# A minibinder against a family 2 glycosyltransferase

Target, a gammaproteobacterial family 2 glycosyltransferase (possibly one domain of it): MNNNPLVSVVIPCYNHAQFVQESIQSVIDQDYENIELIIIDDGSKDNSVEVIQEMIPACEERFKRFEFRHRPNKGLCATLNEGIGLAAGDIIGFCSSDDILHKKN

Starting binder, 67 residues: QENYLDLEVEDKDTGKIHKVRIPLKSKKSSFKEIMNKFEEVLDKYNLPYEGSGPLFVPKEYISAIKQ

In silico complex, binder last:
Amino acid sequence: MNNNPLVSVVIPCYNHAQFVQESIQSVIDQDYENIELIIIDDGSKDNSVEVIQEMIPACEERFKRFEFRHRPNKGLCATLNEGIGLAAGDIIGFCSSDDILHKKN
Amino acid sequence: QENYLDLEVEDKDTGKIHKVRIPLKSKKSSFKEIMNKFEEVLDKYNLPYEGSGPLFVPKEYISAIKQ
Repeated sequence: MNNNPLVSVVIPCYNHAQFVQESIQSVIDQDYENIELIIIDDGSKDNSVEVIQEMIPACEERFKRFEFRHRPNKGLCATLNEGIGLAAGDIIGFCSSDDILHKKN
Repeated sequence: QENYLDLEVEDKDTGKIHKVRIPLKSKKSSFKEIMNKFEEVLDKYNLPYEGSGPLFVPKEYISAIKQ
């Protein structure tokens, strides 16, 4: 029984500059500490990459591992498959770049 | 041509790995549509998960299919 599993949170992002920082902050704010965060921007045409980059210092401080990738658009399914392949945690969570994680119950 | 989410899912009852393809109907599929279909697959194989907005799954039961 593992009482401290690593949780991989995958955030695919496409054209959500106005929401993605709140999504990232909600992961930073989780009570659970043993988290890696993986953000993949799927070729956004808005300011998504820039506003994600503003969050990098906080992410690097908060997470056991933090990875941010951005590349030309391949579609949401390809992005989710890429995130699954990068995840090293015991549990993988999928969070939309326009949604927030609720605090733990 | 079509966009797919391709997963390997362990059938808890048999231990066998199943290759599951979740098809998308449009050029841009919503995240919620994909997560709903993913939950249907997890339910089909009796795999544990938590959440309905954000989805959390033990990684040992899923992996991405390369190529």

The site comprised a target helix running through Leu76, Cys77, Leu80, Asn81 and Ile84, and neighbouring strands bearing Val7 and Ile91 to Cys95. The binder's first helix laid Phe31, Ile34, Met35 and Phe38 against the patch around target Leu76 and Phe94. Binder Leu55, Val57 and Lys59 made backbone hydrogen bonds to target Phe94, Ile92 and Asp90, respectively.

All structures and binding outcomes here came from computation, not experiment. Each mutant was built on, and compared with, the best binder so far, called the incumbent.

## The first helix and the paired strand

S30F+F31Y+V57W made the modelled interaction far weaker. No reliable pose emerged. Binder Phe31 had sat among target Pro12, Leu76, Phe94, Cys95 and Ser96, where an added hydroxyl might be hard to bury. The large rings at 30 and 57 could equally have crowded the interface.

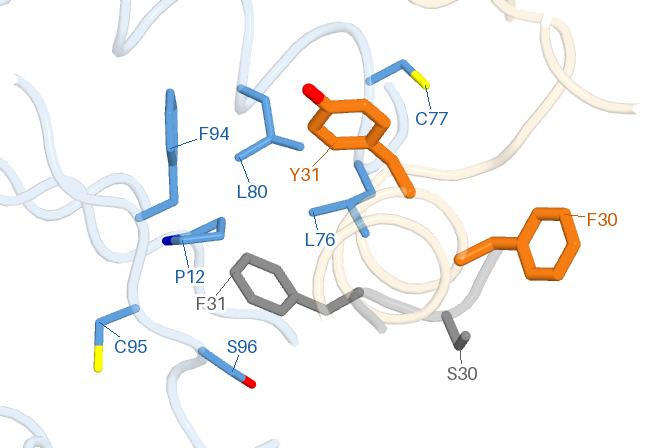
F31Y and S30F, overlaid on the earlier pose near target Pro12, Leu76 and Phe94, with old side chains gray, new ones orange and target residues blue. Each close-up shows one of several predicted models, with close polar atoms joined by dashes; a bond that most other predictions lack is treated as absent in the text.

With N3Q+L24E+F56W, the modelled interaction grew stronger, and this mutant became the incumbent. Binder Trp56 kept phenylalanine's contacts with target Val7, Ile91, Gly93 and Leu101 and also reached Val9, suggesting that the larger ring filled this hydrophobic surface better. Binder Gln3 gained a hydrogen bond to the backbone of target Lys74, while Glu24 still lay against target Cys77. Either gain could have contributed.

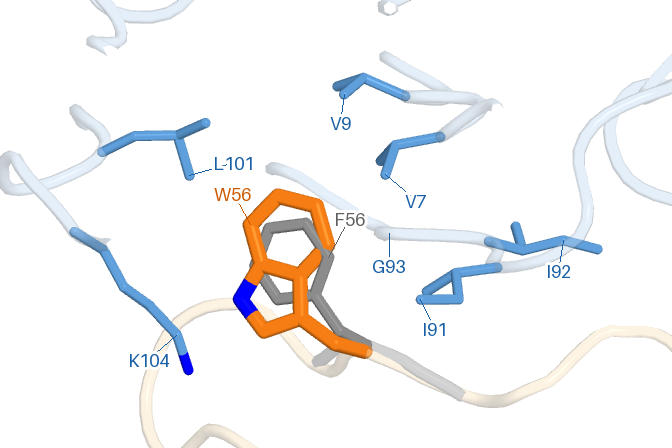
F56W beside target Val7, Val9, Ile91, Gly93 and Leu101.

D6N+K16E+I62L weakened the modelled interaction. Binder residue 6 kept its backbone hydrogen bond to target Asn81, residue 16 stayed clear of the target, and residue 62 still only grazed target Ile92. The contacts did not explain the loss.

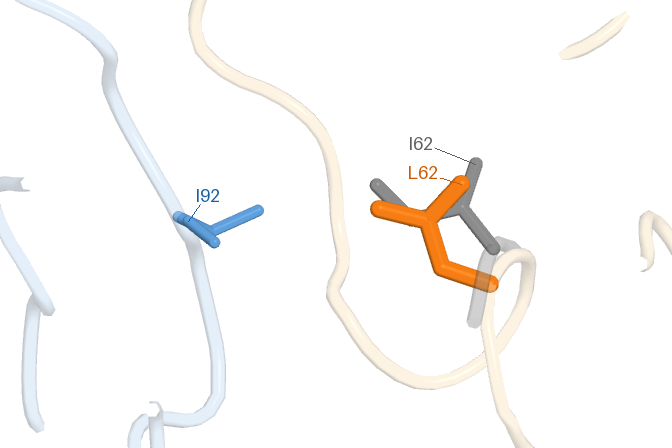
I62L next to target Ile92.

The modelled interaction was also weaker for E24G+S29A+L55F. Binder Gly24, lacking a side chain, lost most of the contact with target Cys77, while Ala29 just brushed target Leu76. Binder Phe55 retained the backbone bond to target Phe94 but added no packing. Lost contact or a more flexible loop at 24 may have mattered.

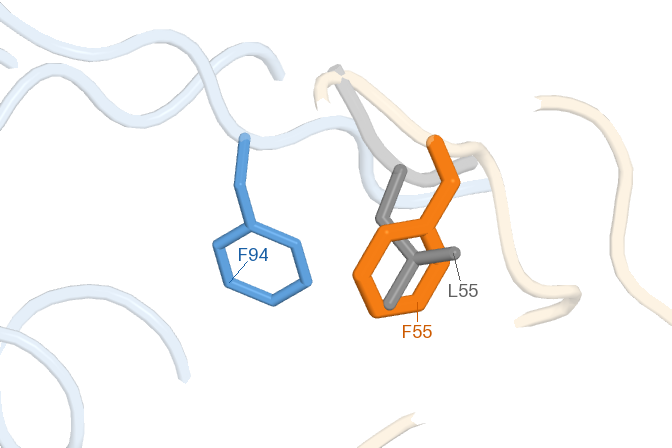
L55F next to target Phe94.

## Around the target's Cys77, Ile84 and Phe94

E24A+S29A+F38Y left the modelled interaction much weaker, and the binder could not be placed with confidence. Alanine shortened the side chain that had met target Cys77. Tyrosine added a hydroxyl to the binder ring resting against target Phe94, perhaps a poor match for that nonpolar neighbour.

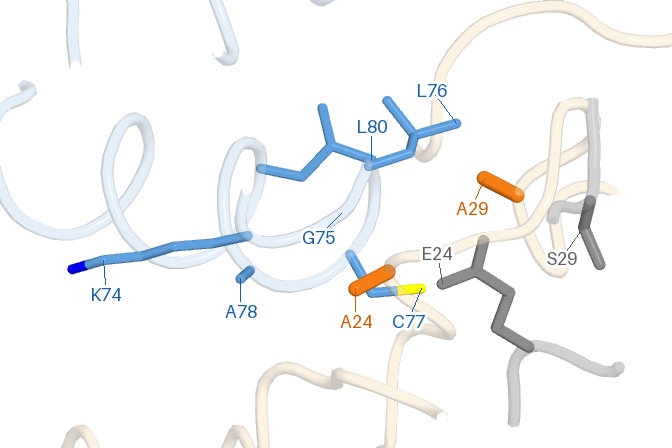
E24A and S29A, overlaid on the earlier pose near target Leu76 and Cys77.

A far weaker modelled interaction followed L5H+F31P+A64E. The pose became uncertain. Binder Leu5 had covered target Cys77, Leu80 and Asn81, and Ala64 had met target Asn81 and Ile84, so polar groups replaced two nonpolar contacts. Proline also removed the ring at 31 and may have distorted the binder's helix.

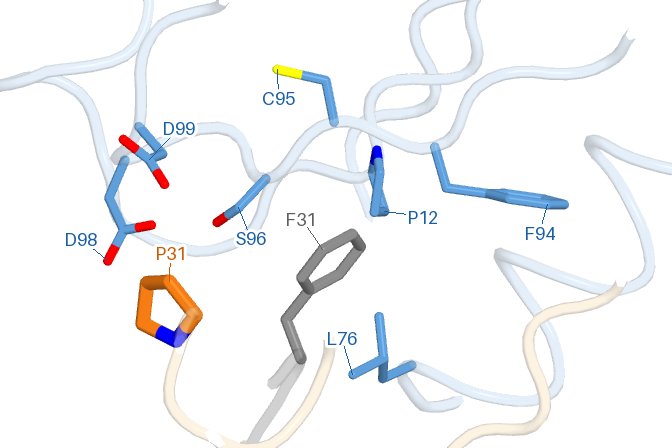
F31P, overlaid on the earlier pose among target Pro12, Leu76, Phe94 and Cys95.

For L7Q+P54A+V57T, the modelled interaction weakened sharply. No dependable pose remained. Binder Leu7 had lightly touched target Ile84, Pro54 had rested on target Leu101, and Val57 had paired with target Ile92. Threonine can make the same backbone bond as valine, so reduced hydrophobicity or a looser loop at 54 seemed likelier causes.

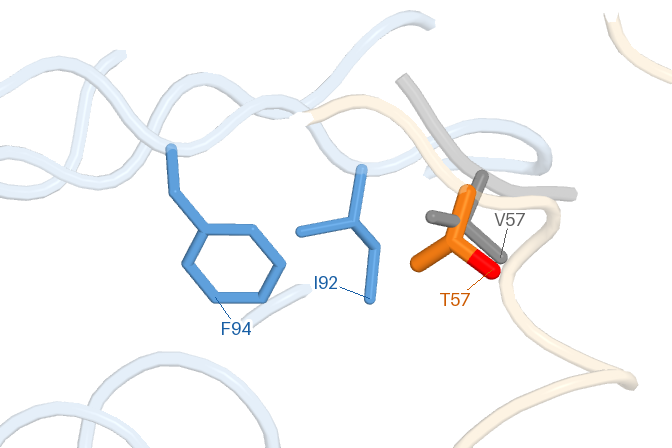
V57T beside target Ile92 and Phe94.

S30N+F38Q+E60R likewise gave a much weaker modelled interaction, with no trustworthy placement. Binder residues 30 and 60 had only skimmed target Leu76 and Asp90. Replacing the ring against target Phe94 with a polar amide was the more obvious suspect, though it was not tested alone.

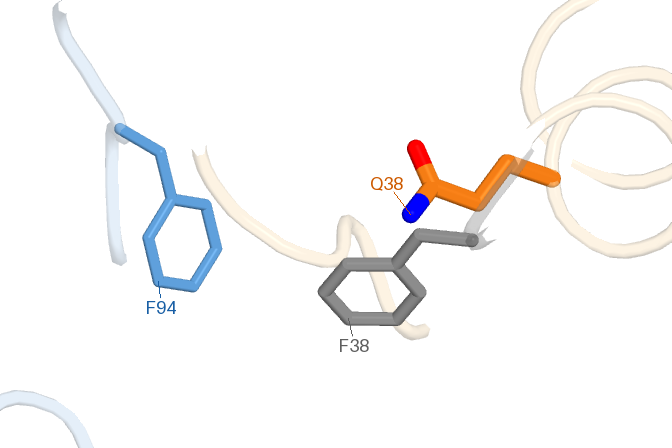
F38Q, overlaid on the earlier pose beside target Phe94.

## The target's sheet and the binder's periphery

Under E10R+K28S+W56F, the modelled interaction got weaker. Binder residues 10 and 28 had no lasting target contact before or after. Restoring phenylalanine at 56 gave up target Val9, although the ring touched target Asn105 and binder Pro54 and Lys59 gained contacts. This supported a preference for tryptophan without isolating it.

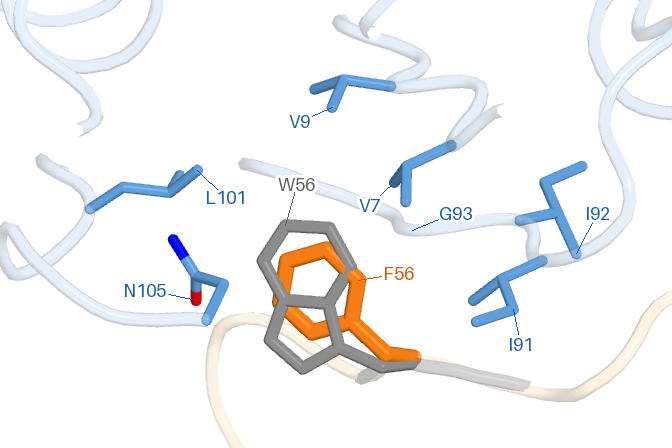
W56F beside target Val7, Val9, Ile91, Leu101 and Asn105.

D6N+K19P+L47I strengthened the modelled interaction and was carried forward. Binder Asn6 kept the backbone bond to target Asn81, and residues 19 and 47 stayed off the interface. Elsewhere, binder Lys59 settled against target Ile84 and Asp90, while the contact of binder Ile34 with target Leu76 and the bond from binder Leu55 to target Phe94 disappeared. Any benefit was probably indirect, and D6N had already appeared in a weaker mutant.

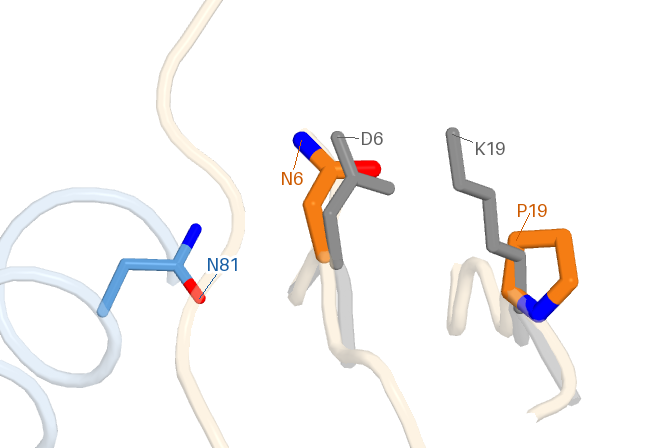
D6N and K19P, with target Asn81.

The modelled interaction became far weaker with L5H+F31Y+M35L. The binder had no convincing pose. Histidine again replaced the leucine on the target helix, tyrosine again added a hydroxyl near target Pro12, and branched leucine replaced the flexible methionine against target Phe94. Any of these could have spoiled a close nonpolar fit.

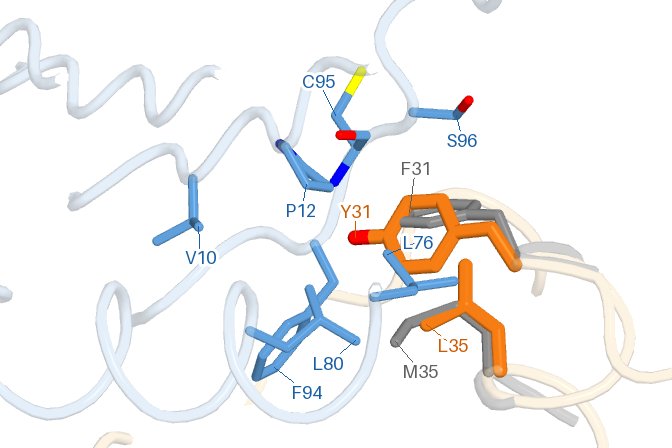
F31Y and M35L near target Pro12, Leu76, Leu80 and Phe94.

F31W+L55V+I62Y greatly weakened the modelled interaction. Binder Trp31 reached the same target residues as phenylalanine, Val55 restored the backbone bond to target Phe94, and Tyr62 leaned on target Ile84 and Ile92. However, binder Gln3, Leu5 and Lys59 lost their links to target Lys74, Asn81 and Ile84, respectively. The bulkier rings may have nudged the binder out of position.

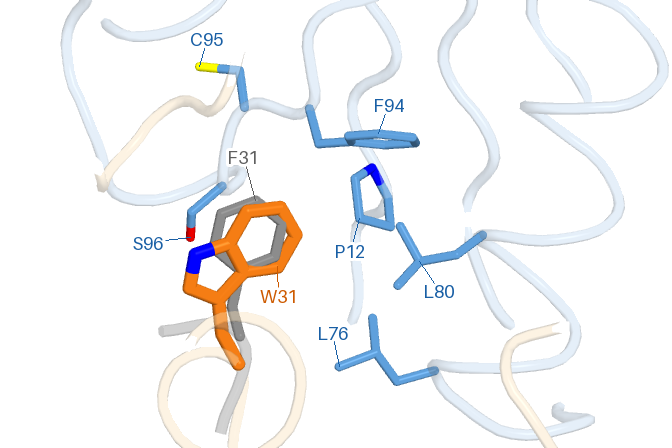
F31W among target Pro12, Leu76, Phe94, Cys95 and Ser96.

K37A+E39M+G51S made the modelled interaction far stronger and became the incumbent. None of these positions held a persistent target contact, before or after. Yet binder Leu7 now met target Ile84, and Leu55 both packed against target Phe94 and regained its backbone bond. Binder Tyr4 and Glu24 let go of target Asn81 and Cys77, respectively. Alanine and methionine suit helices, and serine is less flexible than glycine, so the mutations may have steadied the binder's fold.

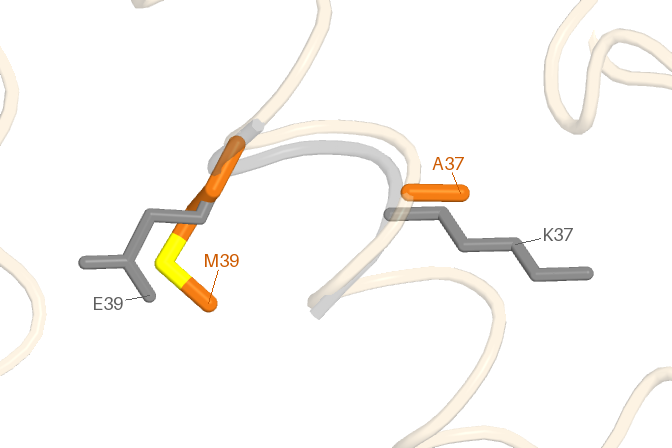
K37A and E39M, with no target residue close enough to be drawn.

## The binder's first and third strands

With L7S+F38W+L55M, the modelled interaction was much weaker. Its pose could no longer be trusted. Serine removed the hydrophobic side chain that met target Ile84, while the other mutations reshaped two of the binder's contacts with target Phe94. Tryptophan and methionine are both hydrophobic, so shape may have mattered too.

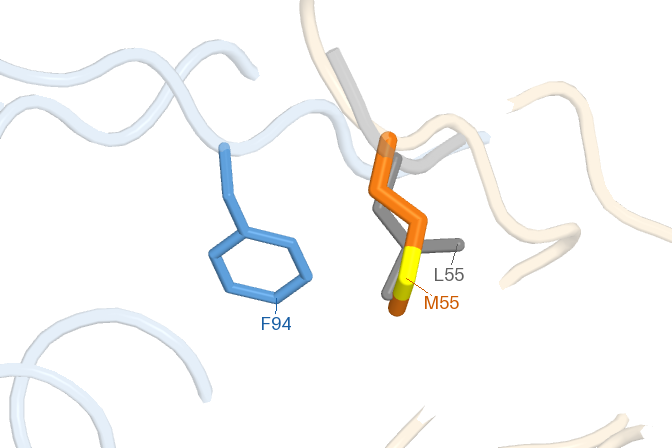
L55M next to target Phe94.

Q1Y+N6Q+P58R led to a far weaker modelled interaction. Binder Tyr1 newly reached target Lys74 and Gly75, Gln6 kept the backbone bond to target Asn81, and Arg58, like proline, only skirted target Asp90 and Ile91. Binder Tyr4 and Glu24 regained their contacts, but Leu7 left target Ile84 and Trp56 left target Asn105. The gains at the edge apparently did not compensate.

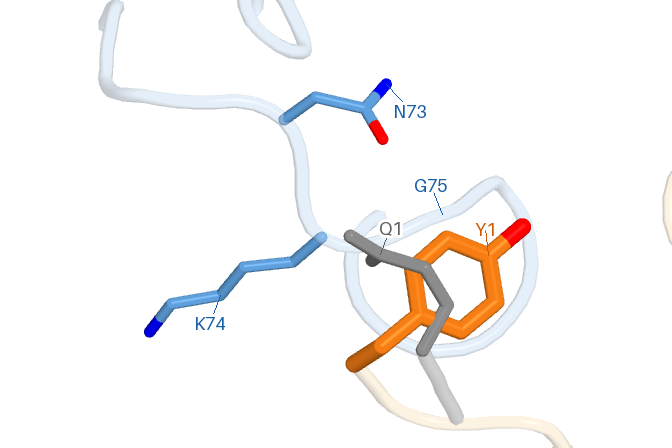
Q1Y beside target Asn73, Lys74 and Gly75.

Q1W+W56Y+V57I weakened the modelled interaction by a wide margin. Binder Trp1 gained contact with target Gly75, Glu24 returned to target Cys77, and Ile57 preserved the backbone bond to target Ile92. Binder Tyr56 hydrogen-bonded to the backbone of target Asn105 but, like phenylalanine, fell short of target Val9. That gap may have contributed.

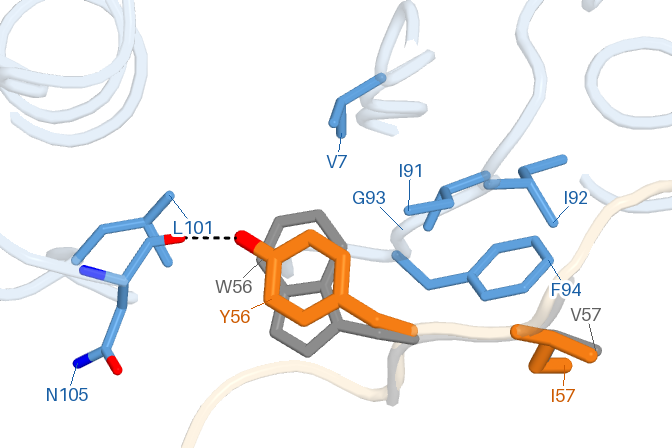
W56Y and V57I beside target Val7, Ile91, Ile92 and Asn105.

## The whole interface

The best design combined N3Q+L24E+F56W, D6N+K19P+L47I and K37A+E39M+G51S. Its modelled interaction was far stronger than the starting binder's, and its interface was predicted with confidence.

Best design: QEQYLNLEVEDKDTGKIHPVRIPEKSKKSSFKEIMNAFMEVLDKYNIPYESSGPLWVPKEYISAIKQ

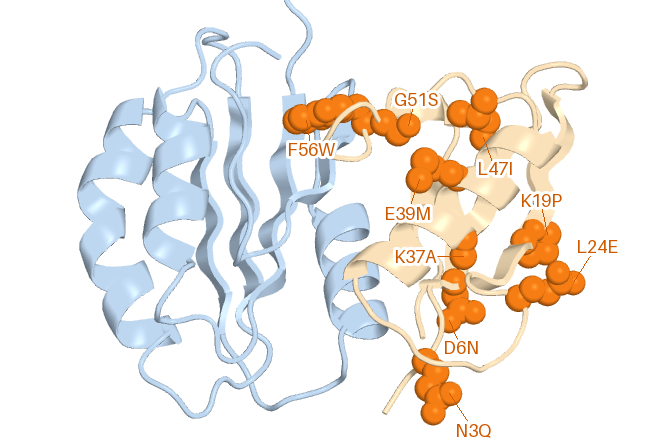
The whole complex, with the target pale blue, the binder pale orange and side chains that differ from the start as orange spheres.

Because mutations always came in groups, the preferences at single positions remained inferences. The predictions favored a nonpolar binder helix, with Phe31 among target Pro12, Leu76 and Phe94, Ile34 against target Leu76 and Cys77, and Met35 and Phe38 against target Phe94. They favored backbone pairing through binder Leu55, Val57 and Lys59, with Pro54 on target Leu101 and a large tryptophan ring at 56 reaching target Val9. Along the target helix, they favored aliphatic side chains at binder positions 5, 7 and 64.

The predictions disfavored every mutant that replaced Phe31, Phe38, Leu55 or Val57, even conservatively, and every one that put polar residues at 5, 7 or 64. Aromatics at position 1 added contacts but came only in mutants with weaker predicted binding. What the models rewarded was a preserved hydrophobic centre and strand pairing, together with changes away from the interface that may have helped hold them in place.